The target was a NIPSNAP domain-containing protein from Streptomyces.

Target sequence: MTAVQILDTVVLTGDQVEGWLRRWRTEYLPGARERGMVAERVWRTWTGPDTAAVRILWSLPDSGAFFAARSAAKRDPRVTAFWAATDEIARGRKRQVLEPVDPDEDGEGGAA

Starting minibinder sequence: MTPLAREVRRILDRVTAQLYRLAELSPDARETSYTMIGLFERRFRSYVAGRDRRGLLEFRDELRRVLGYVAAEVAELEPEAARAA

Predicted complex (target, then binder):
């Protein structure tokens, strides 16, 4: 089995970050957990003088779990509503599916 | 290749075809589809190179589940005429 990770990035004006995180915790996170997603980390970073990015790293145990969660999310109007509300205030957002890579990998070639 | 590896390759080819179709039908799914295709190809290669029979068996079962979900998503997006044919 191979874990799958997801990185969400939501770009907001800096004064909207706290309110957005409250809505995310209340309206999105419980459903995501029910779908099998684990919130590993949540970060905030500055991308400009009044612009911030919230980044959320999720894990799922394998690609079957990932596609099951994806299917369930697409059918859930609460998920659609949450992201629609986010798009009303965000300057942009992106979801990236990520393959974990072992930083200590000694695979082919044994590169130094 | 072993008979098991050939079976897994066949299922992976079906998953890959569905993911390419999904990327074609849904711009929002394009990056996800290409990432998963690459992930699956690297895993297949690793299991074959390592002669990892248990890994191939588990991967086969995983791919069968994935195929079900991706095919259903593709079916929902297909044009009516193409789907009816």

All structures and binding effects described here were predicted by a model, and none should be taken as an experimental result.

The first variant carried the swap E62Y in the binder's third helix. The original Glu62 lay against the target's Asp62, despite their shared negative charge, and against its Ser63, with hydrogen bonds to both the side chain and backbone of that serine. The variant ranked far worse, so the starting sequence remained the working design. Tyr62 hydrogen-bonded to the target's Asp62 and touched its Ser63 and Gly64, while the binder's Phe40 gained contact with the target's Phe67. The hydrogen bonds to Ser63 were gone, however, and they were probably worth more than relief from the charge repulsion.

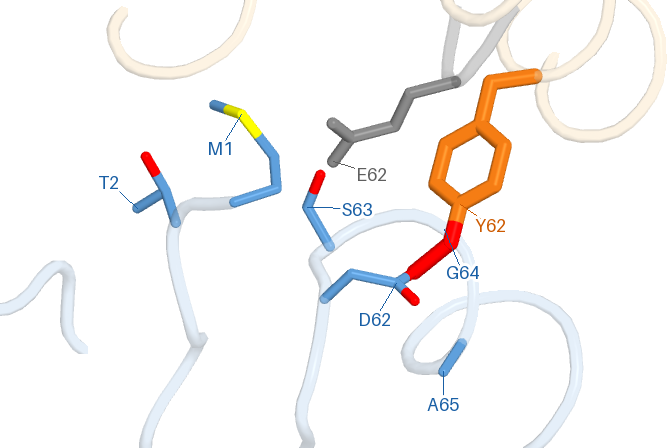
The E62Y swap near the target's Asp62, Ser63 and Gly64, with the old side chain in gray, the new one in orange and target residues in blue. The close-ups each come from a single predicted structure, whose polar contacts are dashed; some don't hold up in repeat predictions, and the text doesn't count them.

In the same helix, E58F replaced a glutamate that hydrogen-bonded to the backbone of the target's Met1. The predicted effect was neutral, and the swap was not kept. Phe58 found no lasting contact with the target. Since the hydrogen bond disappeared at no apparent cost, it likely contributed little, as is common for bonds to a flexible chain end.

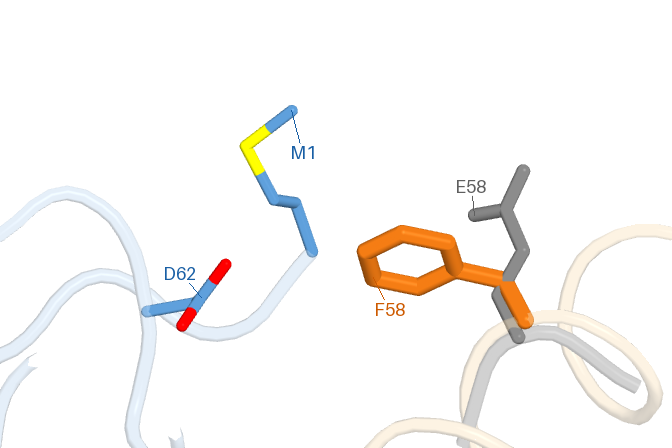
Binder position 58 in the E58F swap, with the target's Met1 and Asp62.

The swap M36F was made in the binder's second helix, where Met36 rested on the target's Phe67. This variant ranked better and became the working design. Phe36 kept the contact with Phe67 and also reached the target's Val4, Ser63, Phe66 and Val97, spanning helix and strand residues. A broad, rigid aromatic ring probably covered this mostly hydrophobic patch more completely than the slender, flexible methionine had.

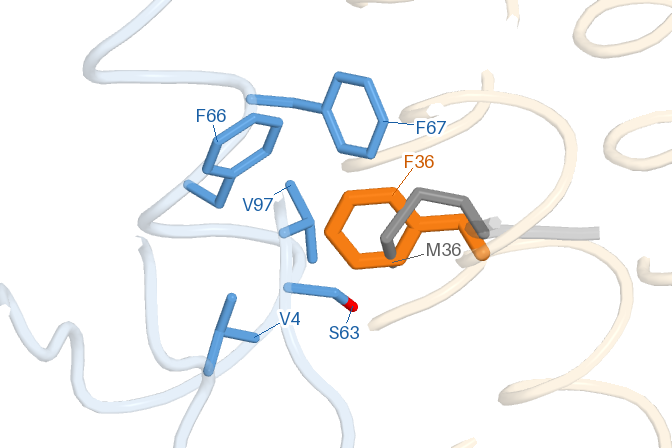
The M36F swap among the target's Val4, Ser63, Phe66, Phe67 and Val97.

Next came E73P, in the third helix. The binder's Glu73 formed salt bridges with the target's Arg70 and Lys74 and also lay along the lysine side chain. The predicted effect was strongly negative, and the swap was discarded. Pro73 had no stable contact with the target, and the binder shifted its pose. Proline lacks both a negative charge and the backbone NH that helps hold a helix together. Lost salt bridges and a disturbed helix were therefore both plausible causes, and this variant could not separate them.

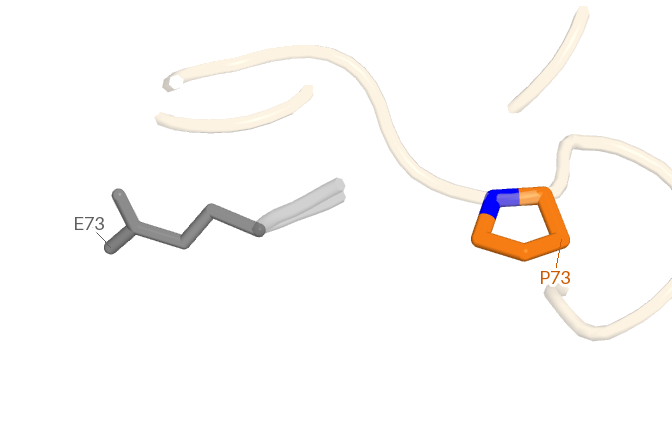
The E73P swap, with the old binder superimposed on the new pose and no target residue near enough to draw.

With V66L, a somewhat larger hydrophobic residue replaced the binder's Val66, which sat against the target's Ser63 and Phe67 from the third helix. In silico, the variant underperformed the working design and was dropped. Leu66 touched the same target residues, so the contacts did not explain the loss. One possibility was that the space suited the compact shape of valine and had little room for anything longer.

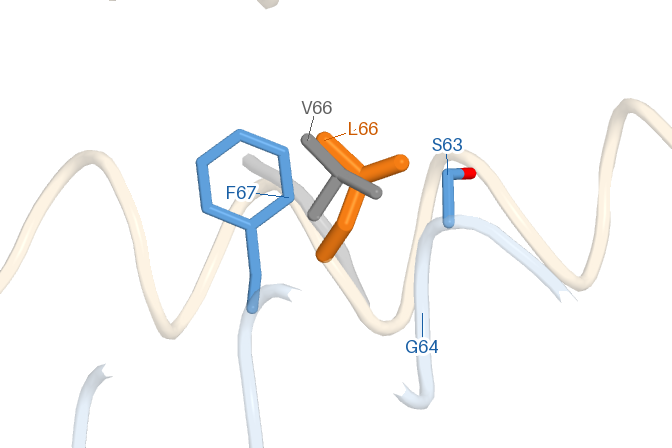
The V66L swap beside the target's Ser63, Gly64 and Phe67.

The swap L57R put a charge on the third helix at a position where the leucine had no regular contact with the target. The ranking stayed about the same, and Leu57 was retained. Arg57 did not engage the target either, which suggested that such a large chemical change was tolerated because it lay outside the interface.

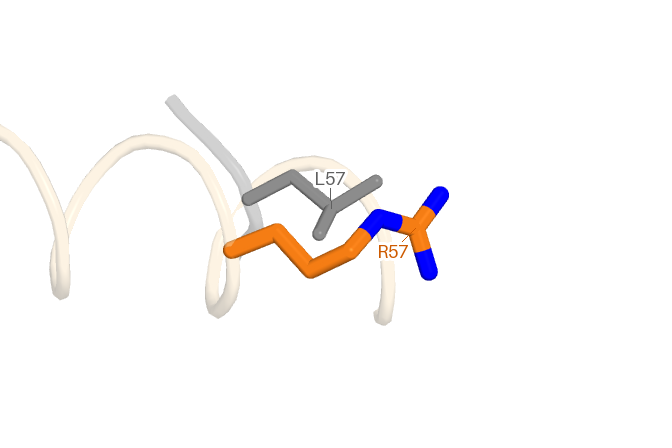
The L57R swap, with no target residue close enough to be shown.

Back in the second helix, T35E replaced a threonine that leaned on Val97, a strand residue of the target. The variant ranked far better and became the working design, which now carried both M36F and T35E. Glu35 preserved the contact with Val97 and added a hydrogen bond to its backbone. A strand can leave backbone polar groups exposed, and glutamate probably reached one that the short threonine could not.

Nearby contacts changed too. The binder's Asp28 gained a salt bridge with the target's Arg70, and its Arg42 settled against the target's Glu99. Binder Thr32 traded the target's Phe66 for Arg95, while binder Glu31 lost its salt bridge with the target's Lys94. Some of the predicted gain may have come from this wider adjustment.

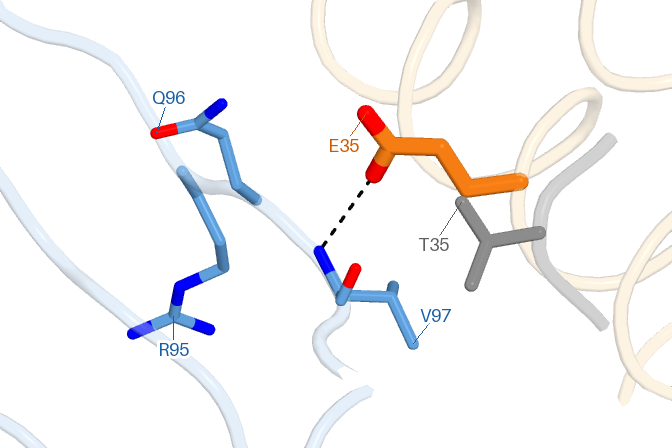
The T35E swap alongside the target's Arg95, Gln96 and Val97.

The swap E62A shortened the binder's Glu62, which still hydrogen-bonded to the target's Ser63 and sat close to the like charge of its Asp62. It was predicted to impair binding severely and was not adopted. Ala62 only grazed the target's Gly64, and the binder's Phe36 lost touch with Ser63. The binder's Arg43 gained a hydrogen bond to the backbone of the target's Ala3 and a salt bridge with its Glu99, but these did not compensate. A large replacement and a small one had now both lost the hydrogen bonds to Ser63 and fared poorly, pointing to those bonds as the likely value of Glu62.

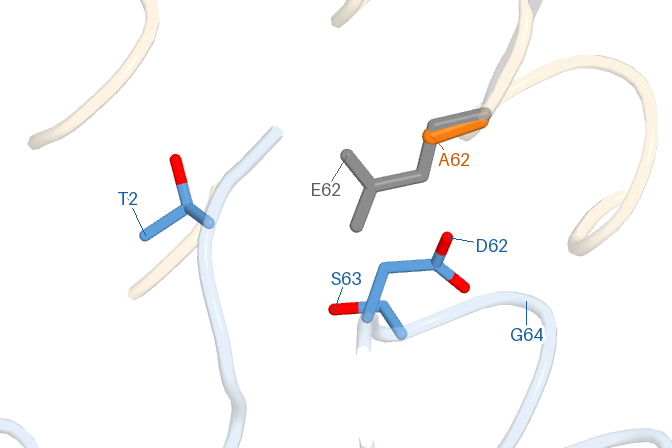
The E62A swap near the target's Asp62, Ser63 and Gly64.

In V66N, a polar amide took the place of the binder's Val66 against the target's Ser63 and Phe67. This variant ranked worse, so valine stayed. Asn66 still touched both residues and formed hydrogen bonds to Ser63 and the backbone of the target's Gly64, while the binder's Arg65 lost contact with that glycine. The new bonds may not have repaid the cost of removing water from an amide beside a phenyl ring. Together with the leucine result, this suggested that the site favored a side chain that was both compact and nonpolar.

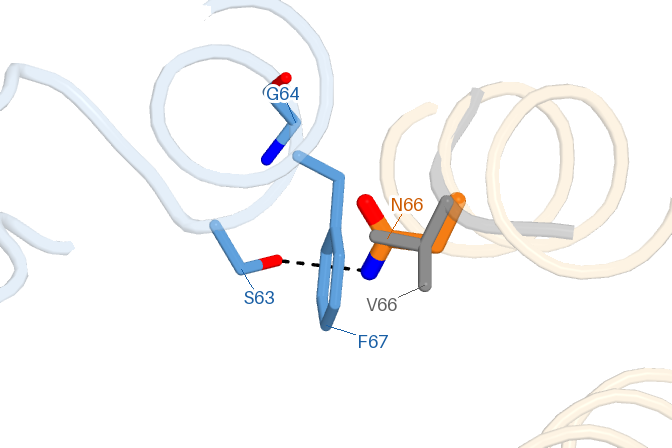
Binder position 66 in the V66N swap, with the target's Ser63, Gly64 and Phe67.

The swap E35Q removed the charge from the binder's Glu35, which touched the target's Val97 and hydrogen-bonded to its backbone. Predicted binding was essentially unchanged, and the working design kept glutamate. Gln35 maintained both interactions and also touched the target's Gln96, although the binder's Arg42 no longer lay against the target's Glu99. The negative charge thus seemed dispensable as long as the backbone hydrogen bond survived.

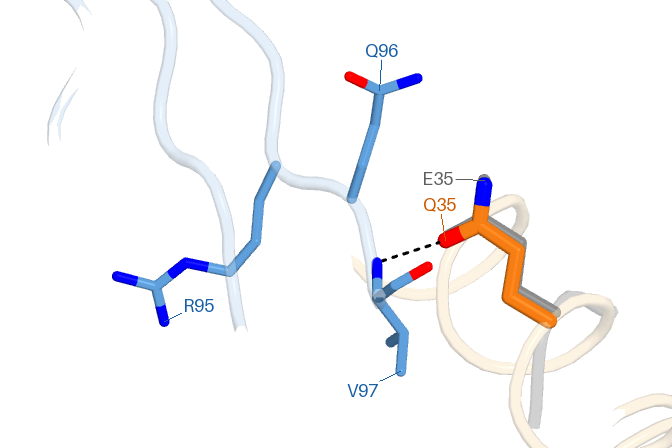
The E35Q swap next to the target's Arg95, Gln96 and Val97.

A shorter amide was tried with E35N, again replacing the glutamate that bonded to and rested on the target's Val97. It ranked about level with the working design and was not carried forward. Asn35 also touched Val97 and reached its backbone. The binder's Glu31 gained contact and a hydrogen bond with the target's Gln96, while binder Arg42 again lost its close contact with the target's Glu99. Position 35 apparently allowed some variation in length, provided that the side chain could make the backbone bond.

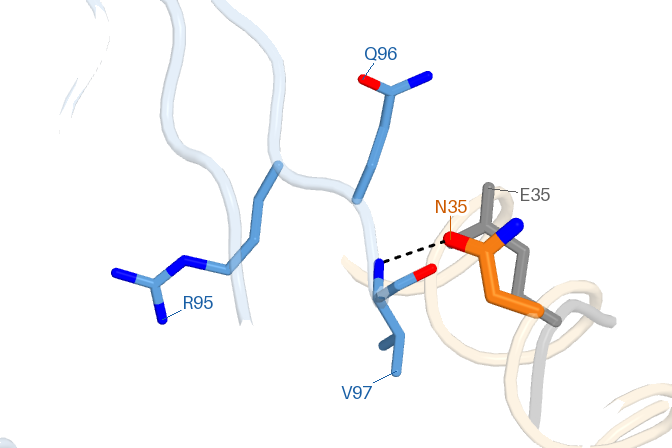
The E35N swap by the target strand containing Arg95, Gln96 and Val97.

With E35F, an aromatic ring replaced the same glutamate, the hydrogen-bonding partner of the target's Val97. The predicted effect was negative, and Glu35 stayed. Phe35 spread across the target's Val97, Leu98 and Glu99 but could not hydrogen-bond to the backbone. The surrounding changes seen with T35E also reversed, including the salt bridge from binder Asp28 to target Arg70. Broader contact did not seem to substitute for the polar interaction, even though phenylalanine had helped just one position away.

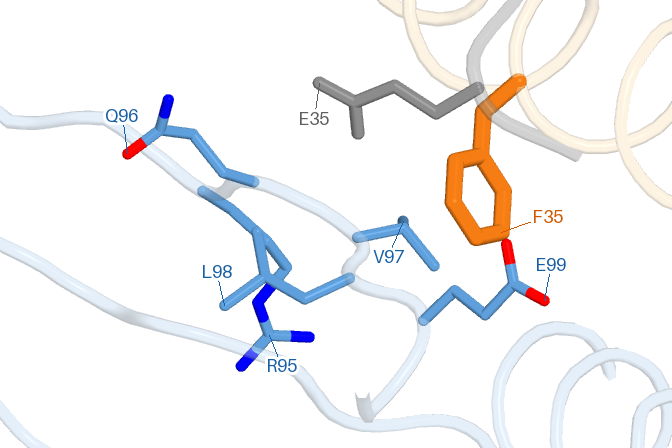
The E35F swap along the target's Arg95, Gln96, Val97, Leu98 and Glu99.

The swap S26V fell in a binder loop, where Ser26 only brushed the target's Arg70. In silico it made no clear difference, and serine was retained. Val26 was similarly marginal in its contact with Arg70. The binder's Asp28 lost its salt bridge to that arginine, and its Arg42 lost close contact with the target's Glu99. Neither interaction therefore looked like a major source of the earlier gain from T35E.

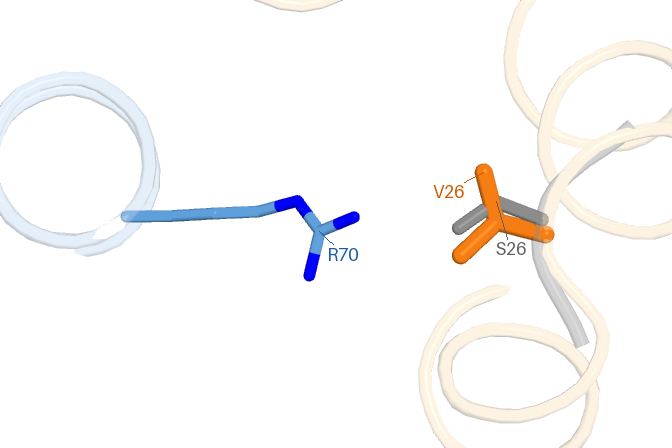
The S26V swap and the target's Arg70.

In F36S, a small polar residue replaced the binder's ring that covered the target's Val4, Ser63, Phe66, Phe67 and Val97. The variant underperformed in silico and was set aside. Of those residues, Ser36 touched only Phe67, and the neighboring Glu35 no longer rested on the target's Val97. Serine presumably left the hydrophobic patch poorly filled, consistent with the advantage of phenylalanine over methionine.

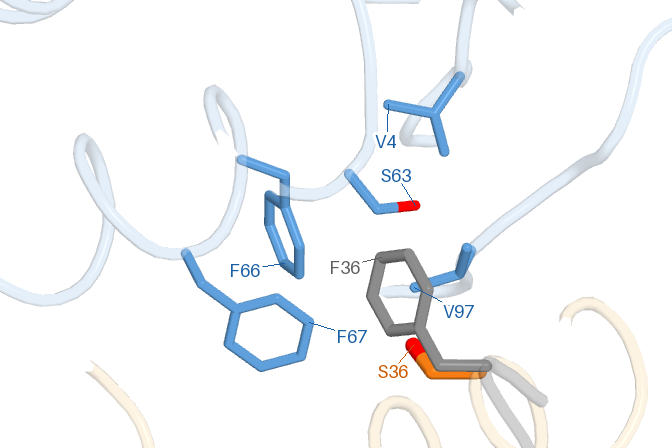
Binder position 36 in the F36S swap, facing the target's Val4, Ser63, Phe66, Phe67 and Val97.

The swap A29W added bulk to the second helix, where the binder's Ala29 made only glancing contact with the target's Arg70. It ranked far worse, leaving the working design as it was. Trp29 pressed against the target's Phe67 and Arg70, and the binder's Asp28 exchanged its salt bridge with Arg70 for a backbone hydrogen bond. Binder Thr32 left the target's Arg95 and Val97, touching its Phe66 and hydrogen-bonding to its Arg70 instead. The large ring may have crowded this end of the helix and drawn it away from the target strand.

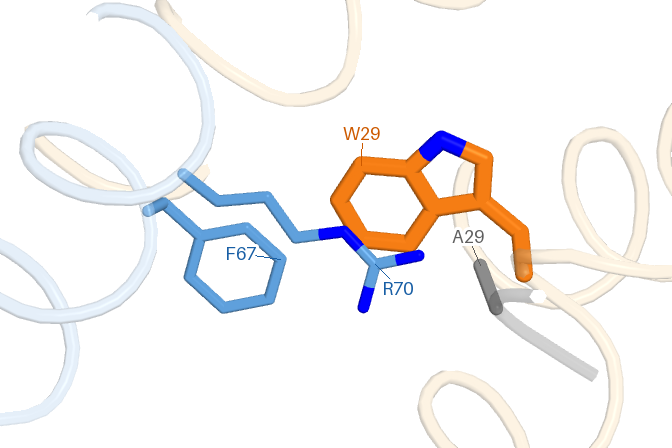
The A29W swap beside the target's Phe67 and Arg70.

The swap E58D shortened the binder's glutamate that hydrogen-bonded to the backbone of the target's Met1. Its predicted effect was negligible, and it was not kept. Asp58 scarcely reached Met1 and lacked the hydrogen bond. As with phenylalanine at this position, that bond appeared to be expendable.

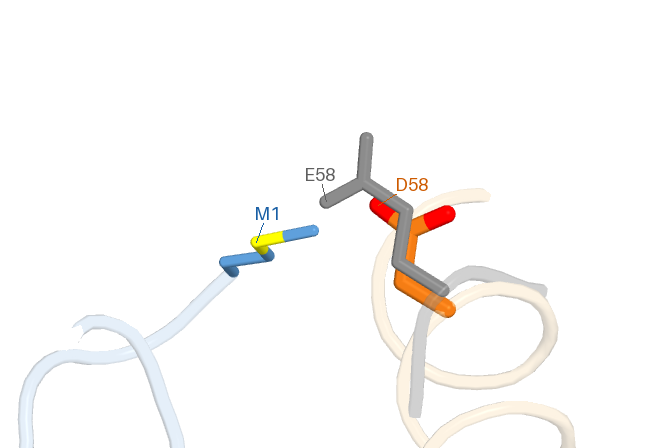
The E58D swap near the target's Met1.

The best design overall combined M36F and T35E. It ranked far better than the starting binder, and its interface was predicted with confidence.

Final minibinder sequence: MTPLAREVRRILDRVTAQLYRLAELSPDARETSYEFIGLFERRFRSYVAGRDRRGLLEFRDELRRVLGYVAAEVAELEPEAARAA

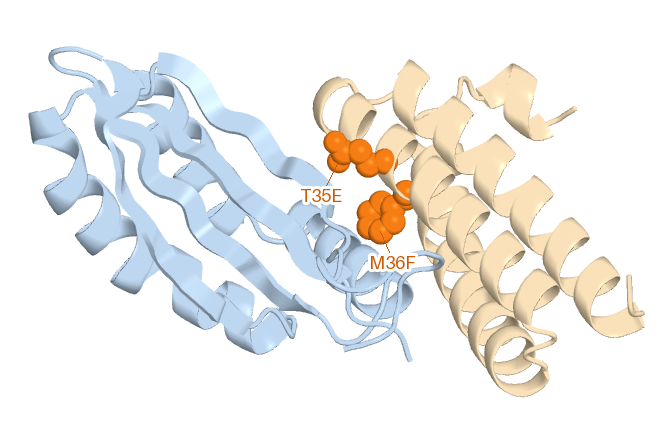
The final complex, with the target in pale blue, the binder in pale orange and the side chains that differ from the start as orange spheres.

For this target, the predictions favored a hydrophobic center bordered by well-placed polar groups. At binder position 36, they preferred a large aromatic side chain covering the target's Val4, Phe66, Phe67 and Val97. At position 35, they favored a hydrogen bond to the backbone of the target's Val97, which glutamate, glutamine and asparagine supplied about equally well. On the third helix, they supported keeping Glu62 bonded to the target's Ser63, a compact nonpolar Val66 against its Phe67, and Glu73 opposite its Arg70 and Lys74, although only proline was tried there. Binder positions 26, 57 and 58 were indifferent to the swaps tested.

The changes to avoid, according to the predictions, were tryptophan at binder position 29, phenylalanine at 35, a small polar residue at 36, loss of the Ser63 hydrogen bonds from 62, a longer or polar side chain at 66, and proline at 73. Added contacts were not enough to improve predicted binding, and the swaps that helped were those that matched the side chain to the target surface it faced.